Antibody side chains against an MPN domain-containing protein

An arginine on a strand, sharing its surface with leucine, isoleucine and valine side chains, marks the site studied here. The target is an MPN domain-containing protein from Sphingomonadaceae, possibly just one domain of it, and the binder is an antibody Fv. All structures and binding effects below are inferred by computation, not observed in experiments.

Target sequence: MADVETLRVIHIDAAGGVIAVEDYPGNASAVALPLRRVIGDALRLDTRGLILSHNHPGGDPQPSAADRAATSLLARVAAALGIRVHDHLIRGGGRCVSFRQLGLL

Starting design: VH: EVQLQESGAELMKPGASVKISCKATGYSITDGKMEWIKQRPGHSLEWIGEINAKLNTIYYNEKVKGKVTFTADASSNTAYMQLSSLTSEDSAVYYCARNGLLDDYWGQGTTLTVSS VL: DIELTQSPATLSVTPGDSVSLSCRASQSVYMLLHWYQQKSHESPRLLIKYASTLESGIPSRFSGSGSGTDFTLSINSVETEDFGVYFCQQDILFYDTFGGGTKLDIK

In silico complex, binder last:
């Protein structure tokens, strides 16, 4: 159970207030499952901004190729809908890295 | 309407194990997460971890891996934290809580004293 | 892990004074920072969620501000019931951390 990657998505309104925090269990494919659910929830909530975070149970917080591809795709789709992806944070081995600080957003 | 009721104070010897319960009323523990927090006298709050029965996930603070085990029993609507190999460092008040998202509910705290 | 540093450790004031308590995060937690009050022998009580949102039932003399790494809890005109310890907490990742606390004492 604790070995499963979980994605947390923080939904922010136009005024910068937090609307909701949603957790999505399991690994996302580079393309499919969390994108549809995340975008669907964002449209239902009238989300204007997203902050993503997830964990690497293996202890290395560096983004995988799949993490980079999935995040890039989500950010592109969100942008087309007027939604900004502010950052994506990864926790591993008591460390944390930021996609924005790495220049990946 | 939501209430978290913890088990009573415990006096234990070093090396023993103890199981602290947290019974929820006013909601189902299968609908979300339960957090566990430690507070030694005169110290800050220390997050032990969480169990999320909705997502079937458990997260432990790295400092307590191997010492702590979380379980939940849906039929009794009760979450449990087991501490093993007790030492004097485990003497503290332990809280169960549902907080930090949209709700703020805390148990009353369970005082654990470990002495020889 | 994200460290939260609270200052000052202790603050002695007279009822009627206005005070500000500081919490600094080692990396950005955006607005996912919360403030709790704990009185002696009680469970913590949430005051402010998401940096600046006052929890229902909390007096309006409490307010929160900041985002990213620097956050402030302000109390306008401290009342005798406000003495106790104040903790900040972050929950942006799948672990929580608490600050060391600021004790608000009567002078």
């Amino acid at each position: 159970m604790a070995d499963v990657e979980t994605l947390r998505v923080i939904h922010i309104d136009a005024a910068g207030g937090v609307i909701a925090v949603e957790d999505y269990p399991g690994n996302a494919s580079a393309v499919a499952l969390p994108l549809r659910r995340v975008i669907g929830d964002a449209l239902r909530l009238d989300t204007r901004g997203l902050i993503l975070s997830h964990n690497h149970p293996g202890g290395d917080p560096q983004p995988s190729a799949a993490d980079r591809a999935a995040t890039s795709l989500l950010a592109r789709v969100a942008a087309a809908l007027g939604i900004r992806v502010h950052d994506h944070l990864i926790r591993g081995g008591g460390r944390c890295v930021s996609f924005r600080q790495l220049g990946l957003l | 309407e939501v209430q978290l009721q913890e088990s009573g104070a415990e006096l234990m010897k070093p090396g023993a194990s103890v199981k602290i319960s947290c019974k929820a009323t006013g909601y189902s523990i299968t609908d979300g997460k339960m957090e566990w927090i430690k507070q030694r006298p005169g110290h800050s709050l220390e997050w032990i971890g969480e169990i999320n029965a909705k997502l079937n996930t458990i997260y432990y603070n790295e400092k307590v891996k191997g010492k702590v085990t979380f379980t939940a029993d849906a039929s009794s609507n009760t979450a449990y934290m087991q501490l093993s190999s007790l030492t004097s460092e485990d003497s503290a008040v332990y809280y169960c809580a549902r907080n930090g998202l949209l709700d703020d509910y805390w148990g009353q705290g369970t005082t654990l004293t470990v002495s020889s | 892990d994200i460290e939260l540093t609270q200052s000052p450790a202790t603050l002695s004031v007279t009822p009627g004074d206005s005070v500000s308590l500081s919490c600094r995060a080692s990396q950005s937690v955006y607005m996912l920072l919360h403030w709790y009050q704990q009185k002696s022998h009680e469970s913590p009580r949430l005051l402010i969620k998401y940096a600046s949102t006052l929890e229902s039932g909390i007096p309006s003399r409490f307010s929160g501000s900041g985002s990213g790494t620097d956050f402030t809890l302000s109390i306008n005109s401290v009342e005798t019931e406000d003495f106790g310890v104040y903790f900040c907490q972050q929950d942006i990742l799948f672990y929580d951390t608490f600050g060391g606390g600021t004790k608000l004492d009567i002078k």

Binder residues carry HC (heavy chain) or LC (light chain), and residues without a prefix are the target's. Numbering runs sequentially along each chain.

At the start, that arginine, R91, touches CDR-L3 and forms a salt bridge with LC D1. CDR-L1 covers I10, I12, V18 and I51, while CDR-H2 reaches T6, D23 and P25. Each mutant is made from the best design so far and compared with it.

1. What does HC T57W do? This CDR-H2 threonine only grazes M1 and T6. Prediction: The mutant is predicted to bind worse and is not carried forward. It cannot be placed reliably on the target, so its contacts are unknown. The large indole ring may not fit here.

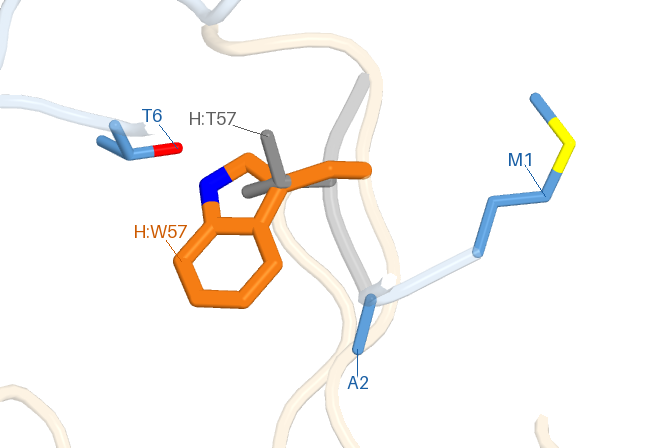
HC T57W near M1, A2 and T6, with the old side chain gray, the new one orange and target residues blue, as in all close-ups. In every panel, a dashed line is a polar contact in that particular model; the text counts only contacts that most of the models share.

2. How does HC T57V + LC M31N + LC Y95E fare? HC T57 brushes M1 and T6, LC M31 in CDR-L1 rests on I12, V18 and I51, and LC Y95 in CDR-L3 lies against R91. Prediction: The combination is expected to hurt and is dropped. Its binding mode is uncertain. A polar asparagine seems ill suited to that hydrophobic patch, but no single change can be blamed.

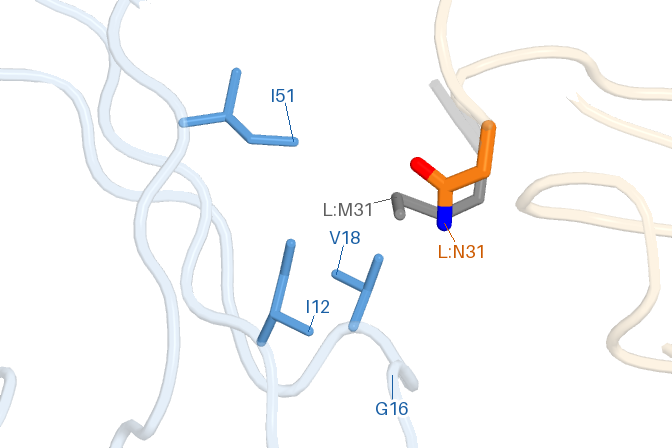
LC M31N, overlaid on the earlier design's pose, with I12, G16, V18 and I51.

3. What happens with LC Y50F? This CDR-L2 tyrosine leans on V18. Prediction: The change is predicted to be harmless but no improvement, so tyrosine stays. Phenylalanine keeps the V18 contact, suggesting that the hydroxyl adds little. Elsewhere, HC Y59 gains a hydrogen bond to N55.

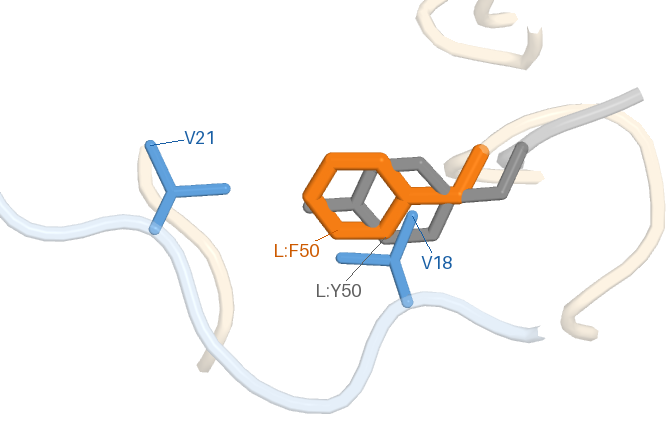
LC Y50F beside V18 and V21.

4. What about LC L93H? This CDR-L3 leucine touches L89, R91 and C96, and its backbone hydrogen-bonds to R8. Prediction: Histidine is predicted to be harmful, and leucine remains. No dependable complex emerges. A flat, polar ring may fit poorly where the aliphatic side chain sits.

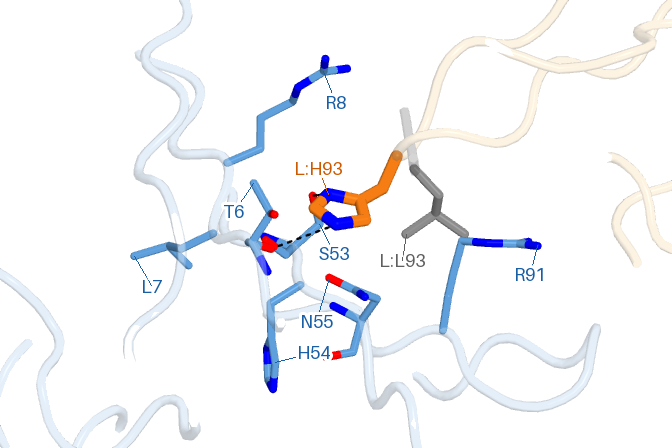
LC L93H with T6, L7, R8, S53, H54, N55 and R91.

5. What is the effect of LC Y30D? This CDR-L1 tyrosine lies against I51 and D87 and hydrogen-bonds to D87. Prediction: The mutant is predicted to bind worse and is set aside. Its position on the target is unresolved. Aspartate probably sacrifices the ring's packing while bringing negative charge toward D87.

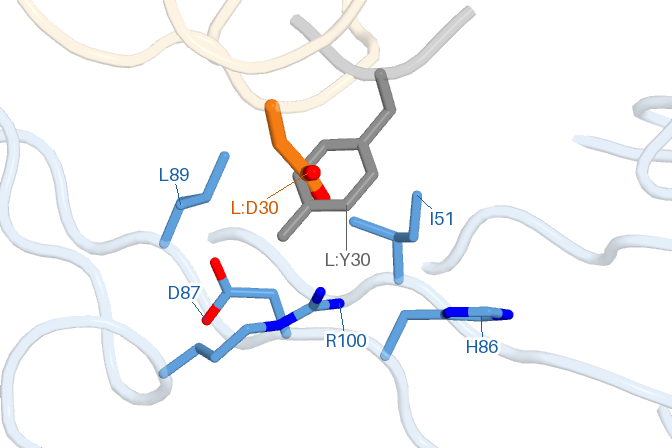
LC Y30D with I51, H86, D87, L89 and R100.

6. How does LC Y95P fare? The tyrosine rests against R91. Prediction: Proline is expected to hurt and is not kept. The model gives no trustworthy arrangement of the partners. Because proline restricts the backbone and lacks an amide hydrogen, it may distort CDR-L3.

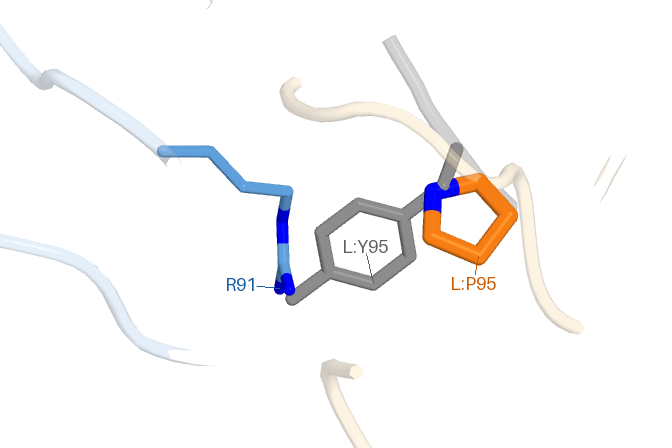
LC Y95P beside R91.

7. What does LC Y30E do? The tyrosine again starts with its I51 contact and its hydrogen bond to D87. Prediction: This change is predicted to be harmful, so tyrosine stays. The complex is again uncertain. Glutamate reaches farther than aspartate but likely shares its drawbacks: no ring, and the same charge as D87.

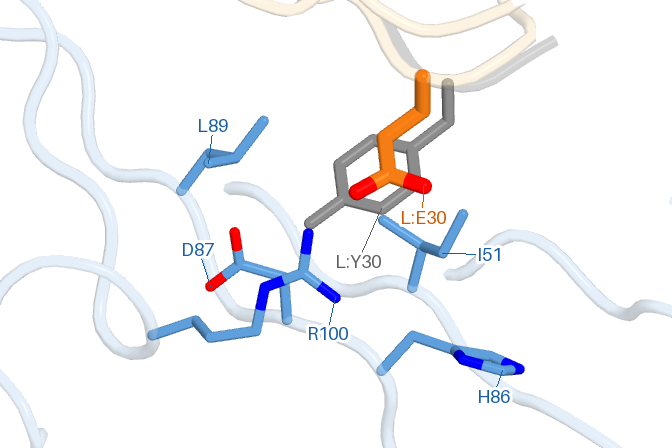
LC Y30E, overlaid on the earlier design's pose, with I51, H86, D87, L89 and R100.

8. What comes of HC Y59K + LC Y50H + LC I92R? HC Y59 in CDR-H2 hydrogen-bonds to T6, and LC Y50 touches V18. LC I92 in CDR-L3 contacts L89 and makes a backbone hydrogen bond to S53. Prediction: The mutant is predicted to bind worse and is discarded. No reliable contacts can be read. Added positive charge may suit a site bearing R8 and R91 poorly, though the changes cannot be separated.

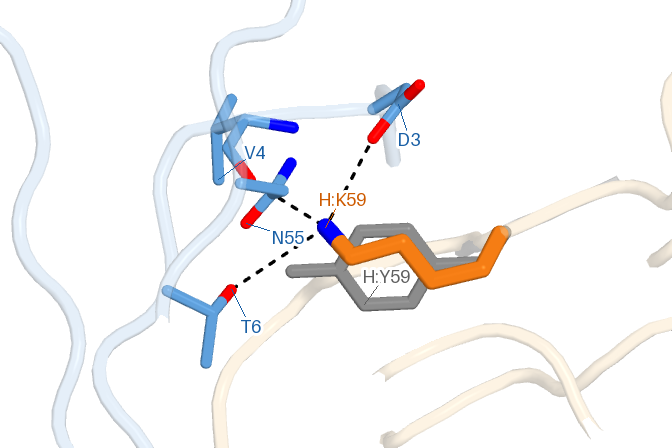
HC Y59K with D3, V4, T6 and N55.

9. What happens with LC L93I? The leucine sits against L89, R91 and C96, with a backbone hydrogen bond to R8. Prediction: Isoleucine is predicted to be helpful, and this becomes the best design so far. It touches the same patch but loses the bond to R8. Branching nearer the backbone may seat the loop better, although the contacts alone do not explain the gain.

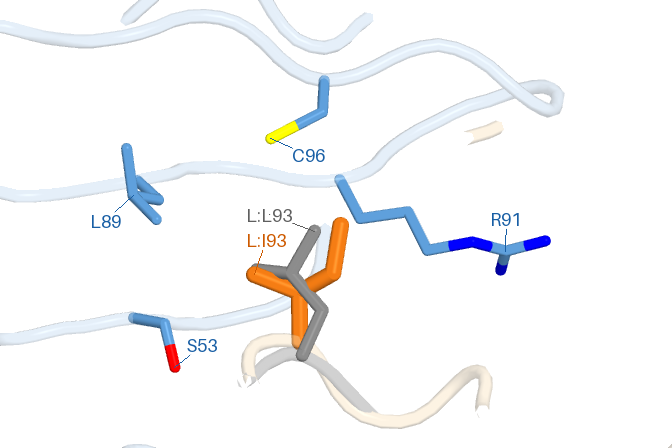
LC L93I with S53, L89, R91 and C96.

10. What about LC I93Q? The isoleucine covers L89, R91 and C96. Prediction: Glutamine is expected to hurt greatly, and isoleucine is retained. The mutant finds no convincing placement. With the surrounding residues as they are, a polar amide probably cannot replace the hydrophobic packing.

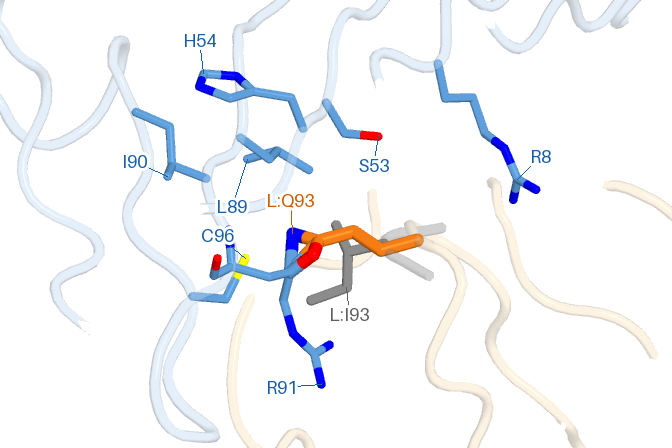
LC I93Q with R8, S53, H54, L89, I90, R91 and C96.

11. What is the effect of HC L101F? This CDR-H3 leucine touches I19. Prediction: The mutant is predicted to bind better and is carried forward. Phenylalanine spreads across V18, I19 and A20, and LC F94 regains contact with H54. The broader ring likely buries more of this nonpolar stretch.

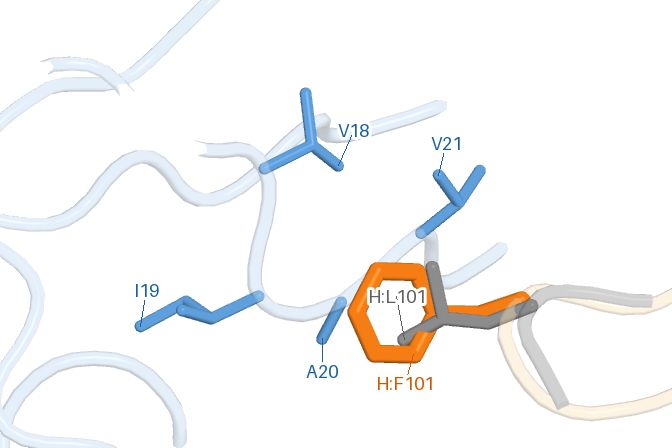
HC L101F with V18, I19, A20 and V21.

12. What does LC T53K do? This CDR-L2 threonine has no consistent contact with the target. Prediction: The change is expected to help greatly, and it joins the best design so far. Lysine makes no lasting contact either, so the interface does not explain the result. An effect on loop shape or long-range electrostatics is possible.

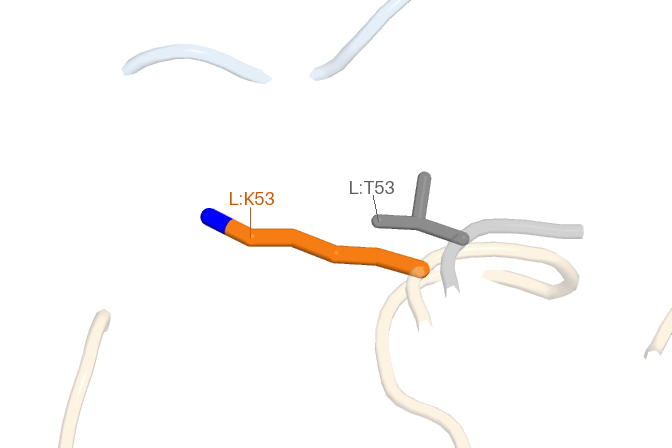
LC T53K, with no target residue near enough to draw.

13. How does HC G100D + LC I93Q + LC Y95R fare? HC G100 in CDR-H3 has no regular target contact. LC I93 now touches S53, L89, I90, R91 and C96, and LC Y95 rests on R91. Prediction: Together they are predicted to be helpful, and all are kept. LC Q93 hydrogen-bonds to S53, N55 and the T6 backbone, and lies against S53, H54 and R91. Neither HC D100 nor LC R95 holds a contact. HC I51 and HC N56 reach M1, and LC I2 reaches C96, while LC D1 loses its bonds to R91 and G94, and HC L55 leaves D23. Glutamine alone was predicted to hurt in mutant 10, so its new surroundings may let the loop shift toward polar partners. No single change earns the credit.

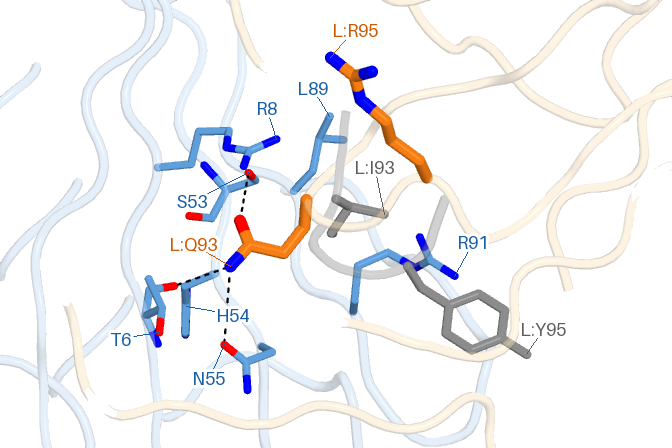
LC I93Q + LC Y95R with T6, R8, S53, H54, N55, L89 and R91.

14. What comes of HC N52D + HC F101Y + LC Q93I? HC N52 in CDR-H2 skims M1, HC F101 spans V18 through V21, and LC Q93 hydrogen-bonds to T6, S53 and N55. Prediction: The mutant is predicted to bind worse and is dropped. HC D52 loses M1, as do HC I51 and HC N56, and HC Y101 loses V18. LC I93 touches T6, R8, S53 and H54, with a backbone hydrogen bond to R91. Losing the glutamine's hydrogen bonds may matter, but the other changes could too.

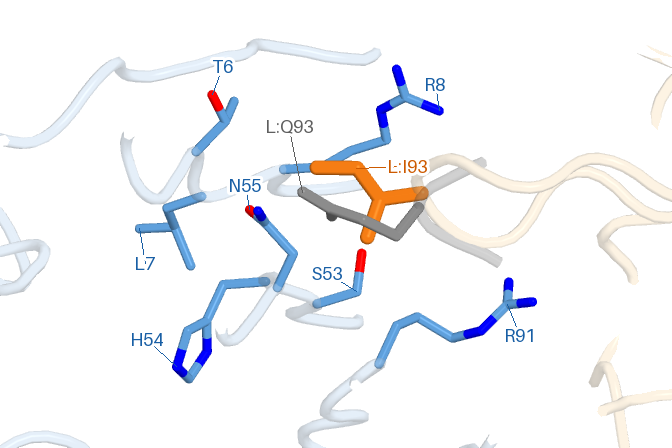
LC Q93I with T6, L7, R8, S53, H54, N55 and R91.

15. What happens with LC I92D? This isoleucine now covers L89, R91 and C96, the patch LC I93 once touched, and its backbone hydrogen-bonds to R91. Prediction: Aspartate is predicted to be very harmful and is rejected. The binding mode becomes unclear. Despite the nearby arginine, this spot probably needs nonpolar bulk more than an opposite charge.

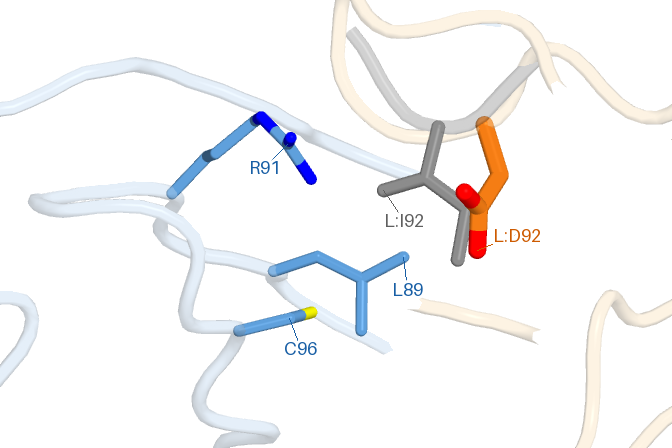
LC I92D with L89, R91 and C96.

16. What about LC I92M? The isoleucine has the same contacts with L89, R91 and C96. Prediction: The mutant is predicted to bind far worse, so isoleucine stays. Methionine keeps L89 and the backbone bond but no longer lies against R91 or C96. HC I51 and HC N56 also leave M1, and LC Q27 leaves C96. Hydrophobicity alone seems insufficient, and the compact, branched shape may matter.

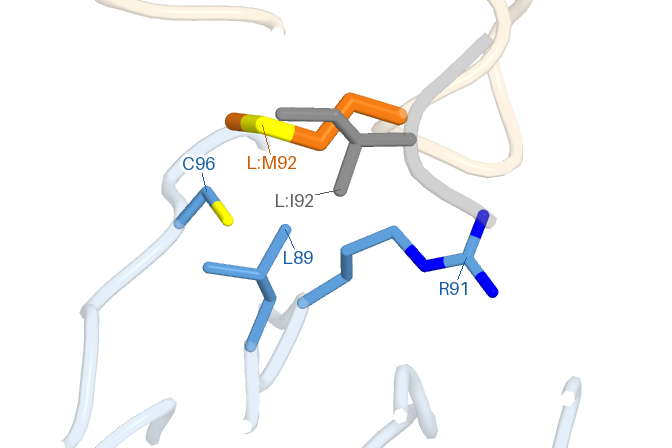
LC I92M with L89, R91 and C96.

17. What is the effect of HC I51D + HC F101Y + LC I92A? HC I51 in CDR-H2 touches M1, HC F101 covers V18 through V21, and LC I92 sits on L89, R91 and C96. Prediction: The combination is expected to hurt badly and is not kept. HC D51 loses M1, HC Y101 keeps only A20 and V21, and LC A92 merely grazes S53 and L89. LC Q93 loses its bond to T6, and HC E50 approaches the like-charged D23. Reduced packing is a plausible cause, but no change is isolated.

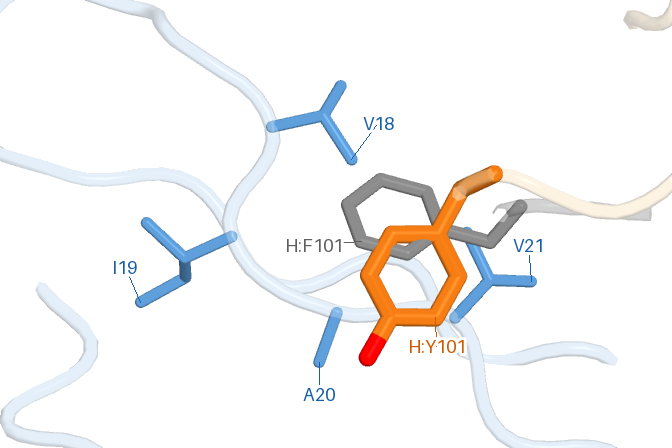
HC F101Y with V18, I19, A20 and V21.

18. What does HC I51V do? The isoleucine rests against M1. Prediction: Valine is predicted to be harmless, with no clear gain, and is not adopted. It lets go of M1, while HC L55 picks up T6 and D23, and LC Q27 leaves C96. This particular M1 contact appears dispensable.

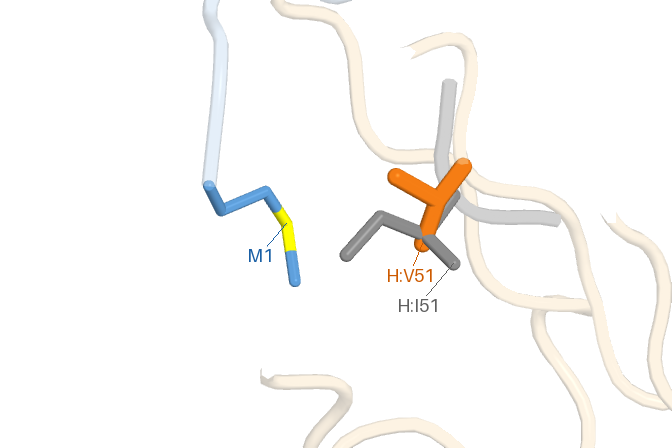
HC I51V beside M1.

The best design overall is mutant 13, which differs from the start by HC G100D + HC L101F + LC T53K + LC L93Q + LC Y95R. It is predicted to bind far better than the starting design, and its interface is modelled with confidence.

Final design: VH: EVQLQESGAELMKPGASVKISCKATGYSITDGKMEWIKQRPGHSLEWIGEINAKLNTIYYNEKVKGKVTFTADASSNTAYMQLSSLTSEDSAVYYCARNDFLDDYWGQGTTLTVSS VL: DIELTQSPATLSVTPGDSVSLSCRASQSVYMLLHWYQQKSHESPRLLIKYASKLESGIPSRFSGSGSGTDFTLSINSVETEDFGVYFCQQDIQFRDTFGGGTKLDIK

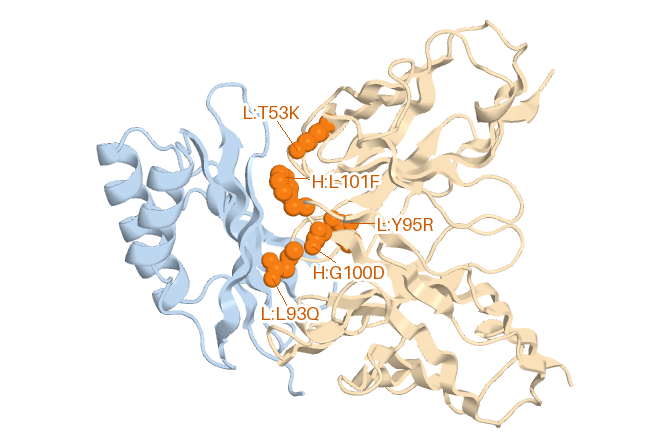
The whole final complex, with the target pale blue, the binder pale orange and side chains that differ from the start as orange spheres.

What does this target want from a binder? The predictions favor nonpolar cover for its strands: a branched isoleucine at LC 92 against L89, R91 and C96, and phenylalanine at HC 101 over V18 through V21. They favor tyrosine at LC 30 for I51 and D87, and accept tyrosine or phenylalanine at LC 50. LC M31 and LC L32 cover the neighboring hydrophobic patch, though neither is changed alone.

Polar groups complete the modelled interface. LC D91 pairs with R8, LC D96 with R91, and HC Y59 hydrogen-bonds to T6 and the V4 backbone. At LC 93, the predictions favor isoleucine over leucine in the starting loop, and glutamine only in its later setting, with HC D100 and LC R95. They also favor lysine at LC 53, for reasons the contacts leave open. They argue against acids at LC 30, aspartate or methionine at LC 92, histidine at LC 93, proline at LC 95 and tryptophan at HC 57.